Nanobody mutations against the carrier domain of aclP

The site on the carrier domain of the Aspergillus oryzae nonribosomal peptide synthetase aclP posed a problem of mixed chemistry. Exposed leucines on a helix lay beside polar side chains and loop backbone, so a nanobody had to cover nonpolar surface without stranding polar groups away from water. All structures and outcomes here came from computation, and none was measured.

Target sequence: SPMEKLVGDAFRDILQLGKDVALHTHSSFRELGGHSLLQLLLATRISQGVNRQVPLYVVAQHDRIDHLAAAIDSGL

Starting nanobody: QVQLQESGGGLVQAGGSLRLSCAASAANFRRWVMGWYRQAPGKERAAAAAAPHEGGGVAADSVKGRFTISRDNAKNTVYLQMNSLKPEDTAVYYCAAFLRSNPGEEYWGQGTQVTVSS

Predicted complex (target, then binder):
């Protein structure tokens, strides 16, 4: 989905993933090397992308690209 | 092993300013993502700002425009400039550090109290 693409681009940017690293809808931020401080950067990056505030707890509670995209689409 | 020591907290009147400092004892400080969190009484700890490198600081929307994070890699120090303080900014402020590695490393300071009186 478009939101899944936005989230995936943010994962790649924040985790500094090379273009050869495959991202899937089930890709996990923590499994790709993320953790709590990087989640702040992720939340900020996504908030800029969707032009509204995405709270840190939403990012912390929805670790997969698909789950986070769905949470954002539902207005969380 | 990283040790983080916050300073600069205290009591300030609403509308006032404080600058928090966090001195880090870390080899390769430049490689660490530095940040500030805060925890108000009875609330969850919340991220306030992060600085992945010099000049790259971001602040959470709740404090955007009032708080600015910066870092000085030559001094192994990160700062949080807090302006236009409000009573709801009263919290313990924690410095945090992250080294991007596998597994990633995460360290926390002991915290410094900021109290904003009306």
């Amino acid at each position: 989905s478009p939101m899944e693409k936005l989230v995936g681009d943010a994962f790649r940017d924040i985790l500094q993933l090379g273009k050869d690293v495959a991202l899937h809808t089930h890709s996990s931020f923590r499994e790709l090397g993320g953790h709590s401080l990087l989640q702040l950067l992720l939340a900020t990056r996504i908030s800029q992308g969707v032009n509204r505030q995405v709270p840190l707890y939403v990012v912390a509670q929805h670790d997969r690209i698909d789950h986070l995209a769905a949470a954002i689409d539902s207005g969380l | 092993q990283v040790q983080l020591q916050e300073s600069g907290g205290g009591l300030v009147q609403a509308g006032g300013s404080l600058r928090l400092s966090c001195a880090a004892s870390a080899a390769n400080f430049r490689r660490w993502v530095m940040g500030w969190y805060r925890q108000a009484p009875g609330k969850e700890r919340a991220a306030a700002a992060a600085a992945p490198h010099e000049g790259g600081g971001v602040a959470a929307d709740s404090v955007k425009g009032r708080f600015t994070i910066s870092r000085d890699n030559a001094k192994n120090t990160v700062y949080l400039q807090m302006n236009s303080l409000k009573p709801e900014d009263t919290a313990v402020y924690y410095c945090a550090a992250f080294l991007r590695s596998n597994p990633g490393e995460e360290y926390w300071g002991q915290g410094t109290q900021v109290t904003v009186s009306s």

Residues are numbered sequentially along each chain, not by an antibody scheme. In the starting model, the binder's framework Tyr37 lay against target Leu37 and hydrogen-bonded to its backbone, while framework Ala47 met target Leu40. In the binder's CDR2, Ala50, Pro52 and Val58 together covered target Leu37, Leu41 and Thr44. In CDR3, Phe98 touched target His35 and Leu37, and Arg100 touched target Gln16 and Leu38. Each round mutated the parent, meaning the best design up to that point, and was judged against it.

Round 1. Gly57Thr, in CDR2, made predicted binding weaker. The glycine had no stable contact with the target, and the mutant could not be placed reliably, so contacts offered no explanation. The starting design remained the parent.

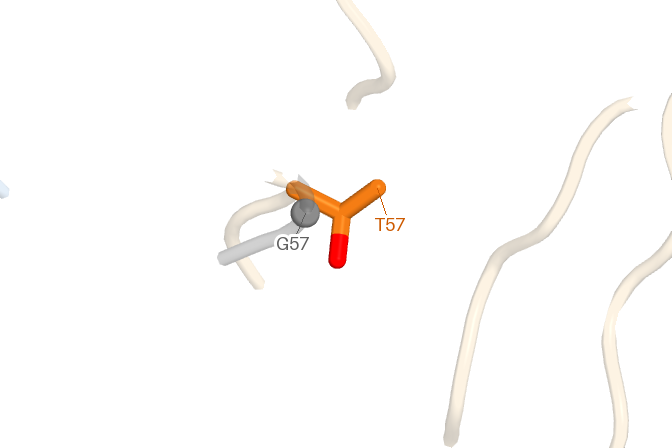
Gly57Thr, with no target residue near enough to draw; in the close-ups, old side chains are gray, new ones orange and target residues blue. Only one of the repeated predictions is pictured each time, with dashes for its possible hydrogen bonds; the text goes by what most predictions agree on, which may be fewer bonds.

Round 2. Pro103Asn, in CDR3, made predicted binding stronger. Neither residue held a lasting contact with the target, but other contacts shifted. Binder Tyr37 gained a hydrogen bond to target His35, and binder Arg100 gained contact with target Leu15 and a backbone hydrogen bond to Gln16. Binder Phe98 let go of target His35 and Leu37. Removing proline's backbone constraint may have allowed the loop to settle differently. Asn103 was carried forward.

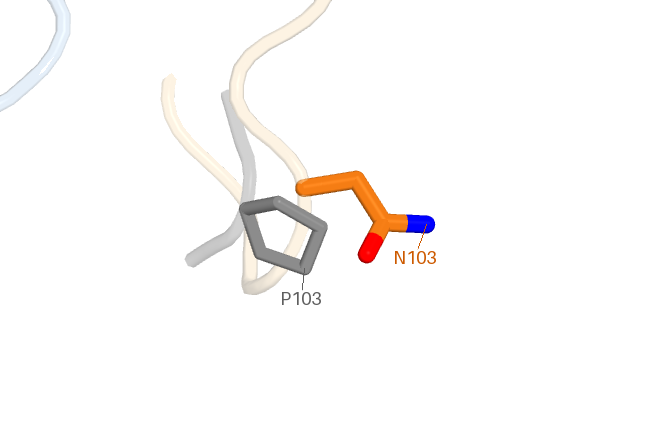
Pro103Asn, with the old binder overlaid on the new pose and no target residue near enough to draw.

Round 3. For Glu106Gly, in CDR3, the predicted effect was negative. The glutamate had rested against target His35 and hydrogen-bonded to it, whereas glycine made no consistent contact. Binder Arg100 also lost its contacts with target Leu15 and Leu17 and its backbone bond to Gln16. Binder Phe98 returned to target His35 and Leu37, and framework Asp61 bonded to the backbone of target Leu56, but these gains apparently fell short of replacing a side chain beside the histidine. Glu106 stayed.

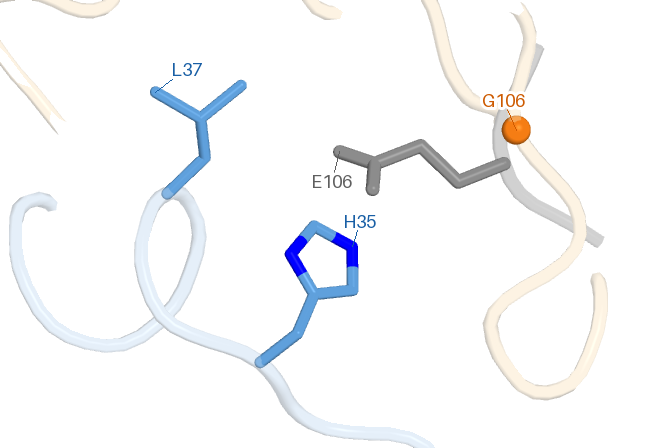
Glu106Gly beside target His35 and Leu37.

Round 4. Pro52Lys, Gly56Phe and Val58Ala in CDR2, together with Phe98Tyr in CDR3, made predicted binding much stronger. Pro52 had touched only target Leu41; lysine kept that contact, extended to Ile14 and formed a salt bridge with Asp13. Lysine suits such a boundary because its hydrocarbon stem can cover nonpolar residues while its tip pairs with an acid. Where Gly56 had made no stable contact, the phenylalanine ring spread over target Ile14, Leu41, Thr44 and Arg45.

Ala58 kept valine's contact with target Leu40 and traded Thr44 for Leu41, while Tyr98 met target Leu38 as phenylalanine had. Elsewhere, binder Val33 gained target Leu38, binder Ala47 gained Ser36 and Leu40, and binder Arg100 lost Leu15. The wider coverage and the charge pair were plausible sources of the gain, although no mutation was tested alone. All four entered the parent.

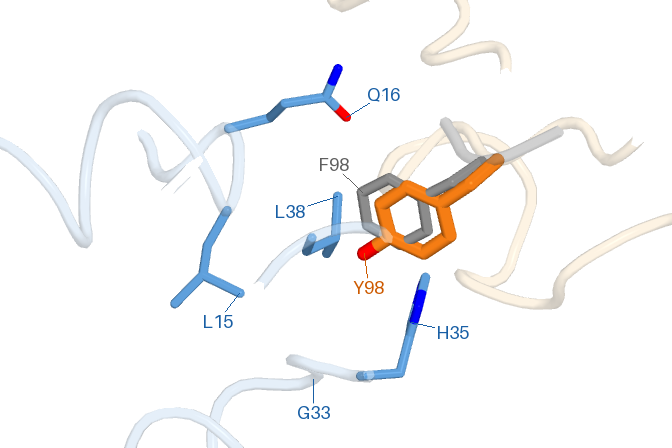
Phe98Tyr among target Leu15, Gln16, Gly33, His35 and Leu38.

Round 5. With Arg100Ser in CDR3, predicted binding was weaker. Arginine had lain along target Gln16 and Leu17 and reached the backbone of Leu32 with a hydrogen bond. Serine kept the bond from its own backbone to Gln16 and added bonds to Gln16 and the Leu15 backbone, but gave up the packing and the link to Leu32. Binder Glu106 also stopped resting against target His35. Short-range hydrogen bonds seemed a poor substitute for arginine's reach, and the parent was retained.

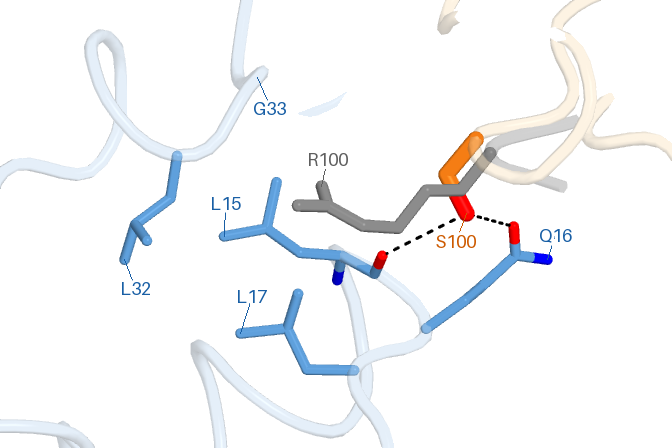
Arg100Ser with target Leu15, Gln16, Leu17, Leu32 and Gly33.

Round 6. Asn102Pro, in CDR3, had a negative predicted effect. Neither residue engaged the target consistently, yet binder Glu106 lost its packing against target His35. Proline may have constrained the loop in a way that displaced this nearby residue. The mutation was dropped.

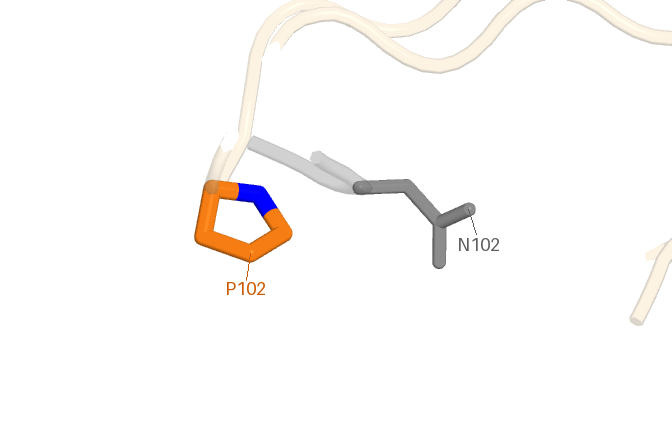
Asn102Pro, with the old binder overlaid on the new pose and no target residue near enough to draw.

Round 7. Glu106Met, in CDR3, had a positive predicted effect. Methionine gave up the hydrogen bond to target His35 but still lay against that residue and also reached Leu37. Binder Ala50 gained contact with target Leu40. Taken with round 3, this suggested that covering the surface here mattered more than the hydrogen bond, and that a flexible nonpolar chain suited the neighboring leucine better than a charge did. Met106 joined the parent.

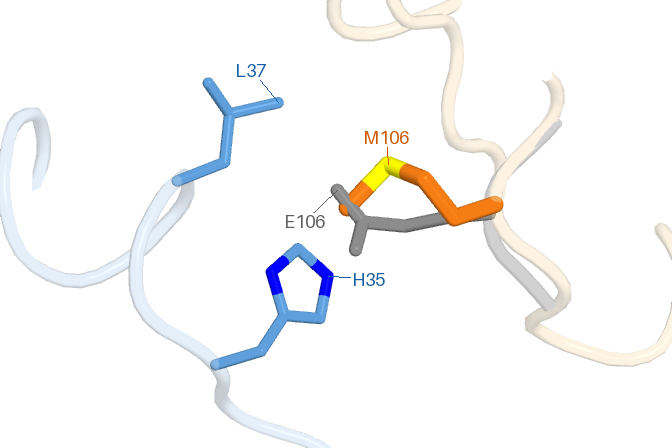
Glu106Met beside target His35 and Leu37.

Round 8. Arg100Ser, now in the Met106 parent, gave weaker predicted binding. Serine touched target Gln16 and bonded to the Leu15 backbone, and binder Tyr98 gained a bond to the backbone of target Gly33. Arginine's backbone bond to Gln16 was lost, however, as were its links to Leu17 and Leu32. The loss of those last links was common to both tests of this mutation alone, which again pointed to reach. Arg100 stayed.

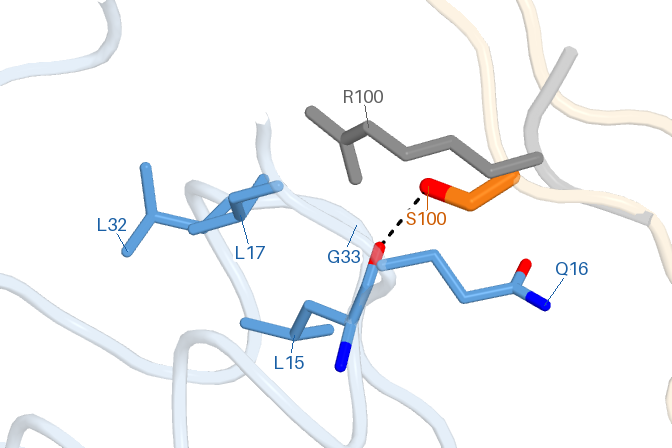
Arg100Ser in the Met106 background, with target Leu15, Gln16, Leu17, Leu32 and Gly33.

Round 9. Arg31Leu in CDR1, Gly57Thr in CDR2 and Arg100Ser in CDR3 left predicted binding about the same. The backbone bond from binder position 31 to target Gln16 gave way to a faint contact. Thr57 grazed target Leu41 as well as the Thr44 that glycine had brushed. Ser100 hydrogen-bonded to Gln16 but lacked Leu17 and Leu32, and binder Ala58 lost target Thr44. The contacts did not explain why a set containing two previously unfavorable mutations broke even, but their cost evidently depended on context. The parent was unchanged.

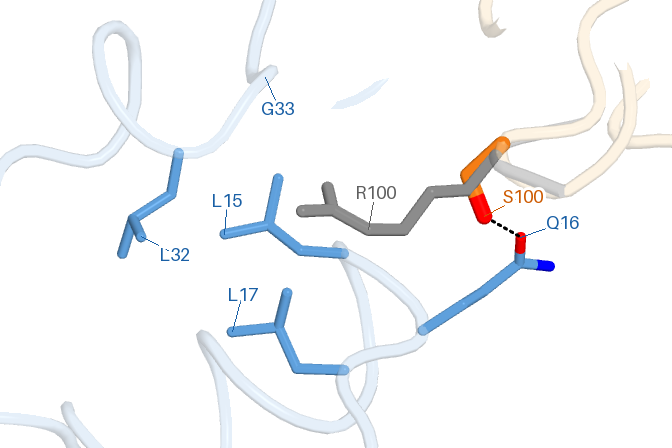
Arg100Ser in the triple mutant, with target Leu15, Gln16, Leu17, Leu32 and Gly33.

Round 10. Val33Ala in CDR1, with Ala50Val, Ala51Leu and Gly57Ser in CDR2, made predicted binding much weaker. No trustworthy binding geometry emerged. In the parent, Val33 covered target Leu37 and Leu38, and Ala50 sat against Leu37, Leu40 and Leu41; Ala51 and Gly57 only skimmed Leu41 and Thr44, respectively. Shrinking one close contact while enlarging another may have spoiled the fit over the leucines, though the individual effects could not be separated. The set was discarded.

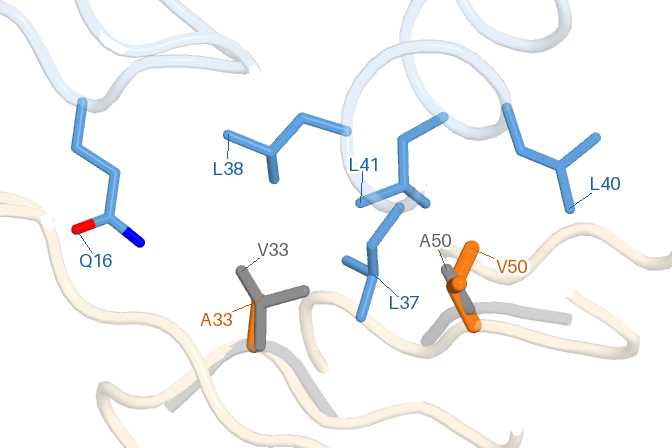
Ala50Val and Val33Ala with target Gln16, Leu37, Leu38, Leu40 and Leu41.

Round 11. For Val33Trp in CDR1, Phe56Tyr in CDR2, and Arg100Trp and Met106Ser in CDR3, the predicted effect was strongly negative. The mutant's placement was uncertain. Every replaced residue had made substantial contact: Val33 with target Leu37 and Leu38, Phe56 around Ile14 and Leu41, Arg100 along the Gln16 loop, and Met106 with His35 and Leu37. The tryptophans may have been too bulky, or serine too small and polar to cover the leucine. None was kept.

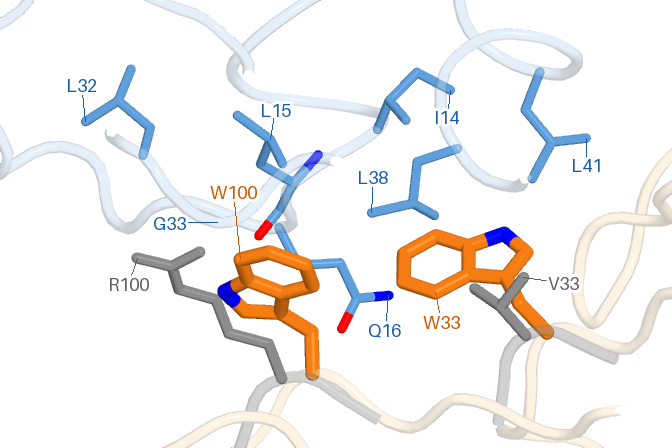
Arg100Trp and Val33Trp with target Ile14, Leu15, Gln16, Leu32, Gly33, Leu38 and Leu41.

Round 12. Ala50Lys and Ala59Pro in CDR2, plus Arg100Glu in CDR3, produced far weaker predicted binding. Without a dependable model of the complex, the causes could only be inferred. Lysine put a long, charged chain where alanine had nestled among target leucines, and glutamate could not donate arginine's hydrogen bond to the target Leu32 backbone. Ala59 had only brushed target Leu40, but proline could have distorted the binder's backbone. The parent stood.

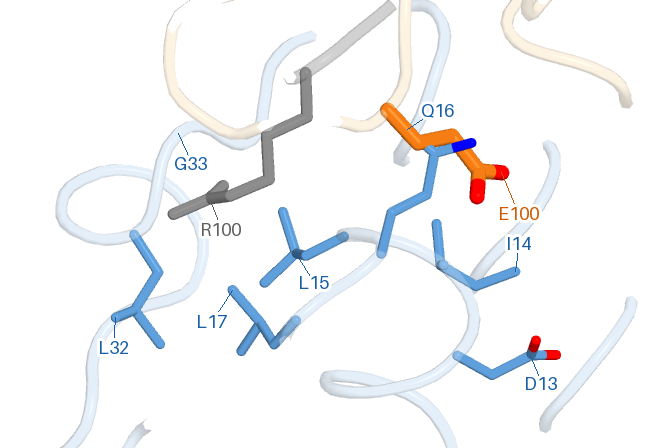
Arg100Glu, overlaid on the parent's pose, with target Asp13, Ile14, Leu15, Gln16, Leu17, Leu32 and Gly33.

Round 13. Gly35His in CDR1, Ala50Thr and Gly57Asp in CDR2, and Tyr98Pro in CDR3 had a large negative predicted effect. The binder found no well-defined position. Gly35 had just reached target Leu37, which Ala50 also touched, so larger residues may have crowded that leucine. Proline removed the ring that had covered target His35 and Leu38, and aspartate added charge where glycine had skimmed Thr44. Any of these could have contributed, and all were dropped.

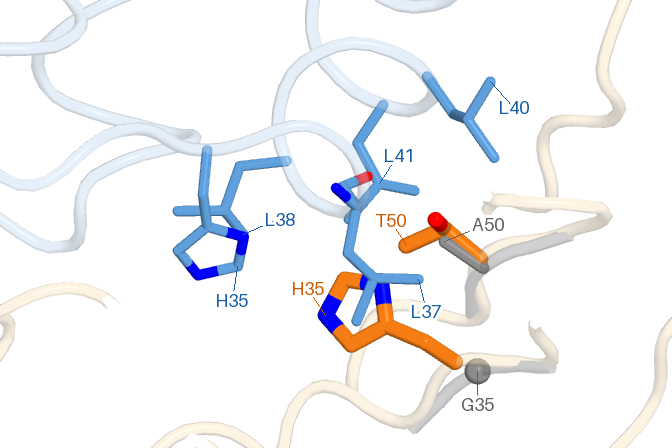
Ala50Thr and Gly35His, overlaid on the parent's pose, with target His35, Leu37, Leu38, Leu40 and Leu41.

Round 14. When Gly35Arg in CDR1 was combined with Lys52Arg, Phe56Met and Gly57Leu in CDR2, predicted binding became much weaker. The resulting arrangement was too uncertain to interpret. Arg52 preserved the charge that had paired with target Asp13 but changed its shape, and Met56 lacked the flat ring that had covered Ile14 and Leu41. The glycines near target Leu37 and Thr44 both became bulky, so crowding was another possible cause. The parent was kept.

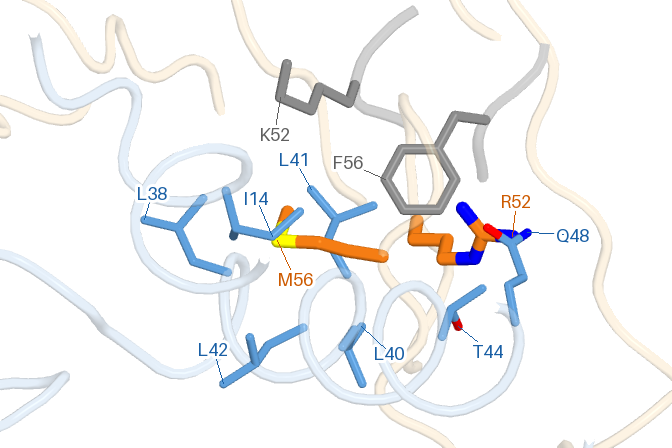
Phe56Met and Lys52Arg, overlaid on the parent's pose, with target Ile14, Leu38, Leu40, Leu41, Leu42, Thr44 and Gln48.

Round 15. His53Thr, Gly55Asp and Ala59Val, all in CDR2, gave stronger predicted binding. Binder positions 53 and 55 had no persistent target contact before or after, and Val59 grazed target Leu40 just as alanine had. The contacts did not account for the gain, although an effect on loop shape was conceivable. The three were carried forward together.

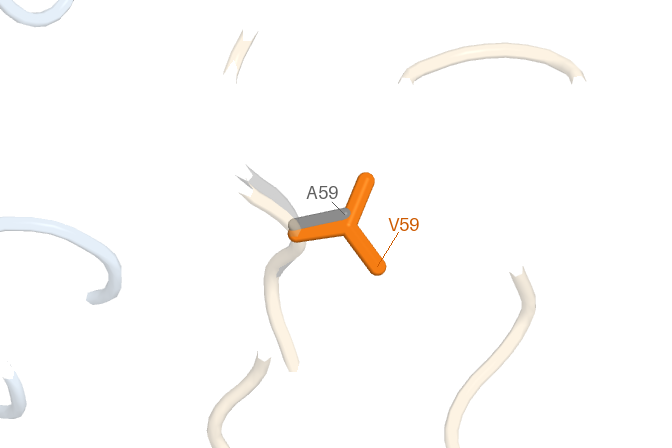
Ala59Val, with no target residue near enough to draw.

Round 16. Gly57Asn, in CDR2, had an essentially neutral predicted effect. Both residues only skimmed target Leu41 and Thr44, so this parent apparently had room for the amide but no use for it. Gly57 was retained.

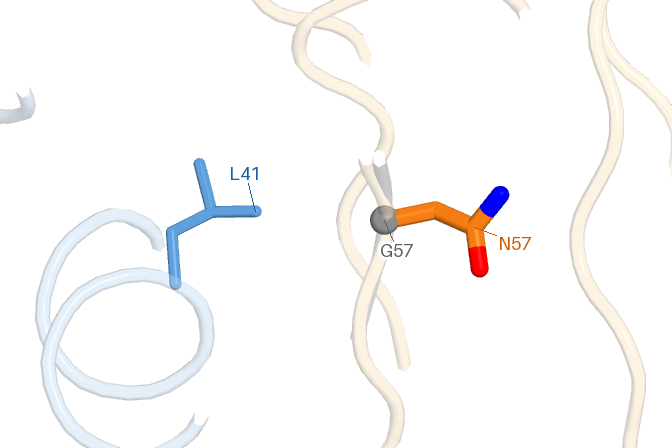
Gly57Asn near target Leu41.

Round 17. Arg31Asn and Gly35Arg in CDR1, with Gly57Val and Ala58Leu in CDR2, left predicted binding far weaker. The complex could not be modelled convincingly. Arg31 and Gly57 had been marginal contacts, near target Gln16 and near Leu41 and Thr44, respectively. Ala58, however, had fitted against target Leu40, Leu41 and Thr44, and Gly35 had faced Leu37. Enlarging those two may have held the binder off the helix. The set was not adopted.

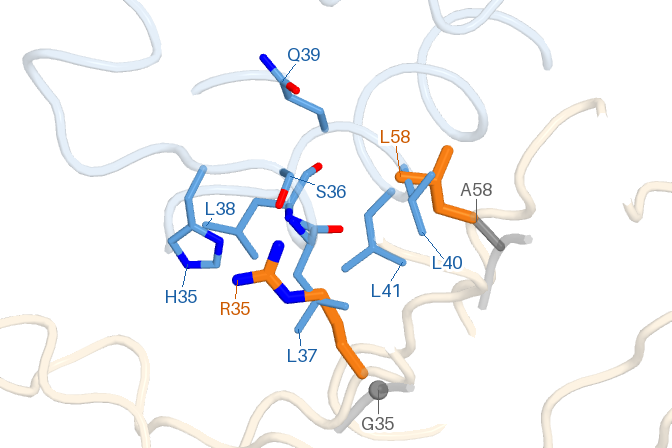
Ala58Leu and Gly35Arg, overlaid on the parent's pose, with target His35, Ser36, Leu37, Leu38, Gln39, Leu40 and Leu41.

Round 18. The predicted effect of Gly35Thr in CDR1, with Lys52Arg and Gly57Leu in CDR2, was strongly negative. No credible placement was found. Threonine may have crowded target Leu37, arginine may have fitted less well than lysine across Asp13, Ile14 and Leu41, or leucine may have been too large beside Leu41 and Thr44. Every replacement of binder Gly35 had come with a change at position 57, so neither could be singled out. The parent stayed.

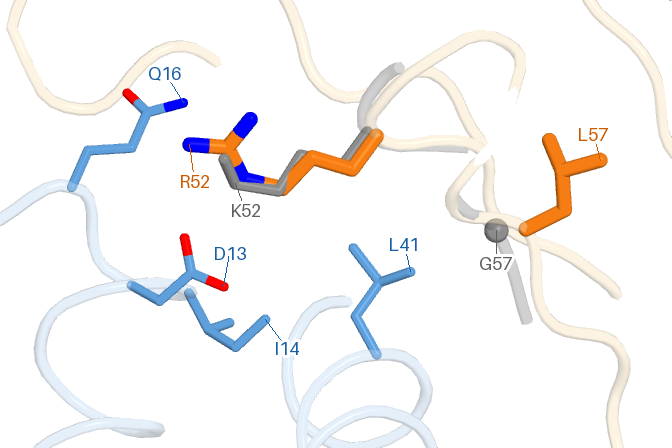
Lys52Arg and Gly57Leu with target Asp13, Ile14, Gln16 and Leu41.

The best design overall came from round 15 and carried Pro52Lys, His53Thr, Gly55Asp, Gly56Phe, Val58Ala, Ala59Val, Phe98Tyr, Pro103Asn and Glu106Met. Its predicted binding was much stronger than that of the starting nanobody, and its interface was modelled with confidence.

Final nanobody: QVQLQESGGGLVQAGGSLRLSCAASAANFRRWVMGWYRQAPGKERAAAAAAKTEDFGAVADSVKGRFTISRDNAKNTVYLQMNSLKPEDTAVYYCAAYLRSNNGEMYWGQGTQVTVSS

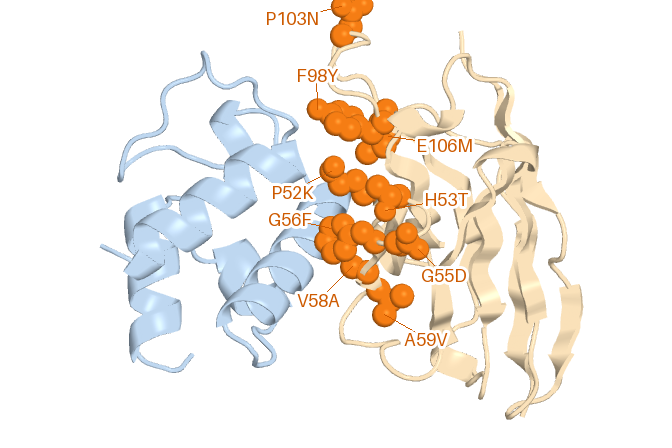
The final complex, with the target pale blue, the binder pale orange and the side chains that differ from the start shown as orange spheres.

The predictions favored a close nonpolar fit over target Leu37, Leu38, Leu40 and Leu41. The binder supplied it with small residues at the center (Ala47, Ala50 and Ala58, with Gly35 nearby) and Val33 against Leu38. Larger residues covered the margins: aromatic Phe56 over target Ile14, Leu41, Thr44 and Arg45, Tyr98 over His35 and Leu38, and flexible Met106 over His35 and Leu37.

Around this core, the favored polar residues had specific partners. Binder Lys52 paired with target Asp13, and the long Arg100 ran past target Gln16 and Leu17 to the Leu32 backbone. In the framework, Tyr37 bonded to target Ser36 and the Leu37 backbone, Asp61 to the Leu56 backbone, and Lys64 to Gln53.

The predictions argued against glycine at binder position 106, proline at 102 or 103, and serine at 100 as a lone change, and showed no benefit from replacing Gly57 alone. Less certainly, because the evidence came from combined mutations, they disfavored resizing Val33, swapping Lys52 for arginine, and adding bulk or charge where Gly35, Ala50 and Ala58 faced the target's leucines.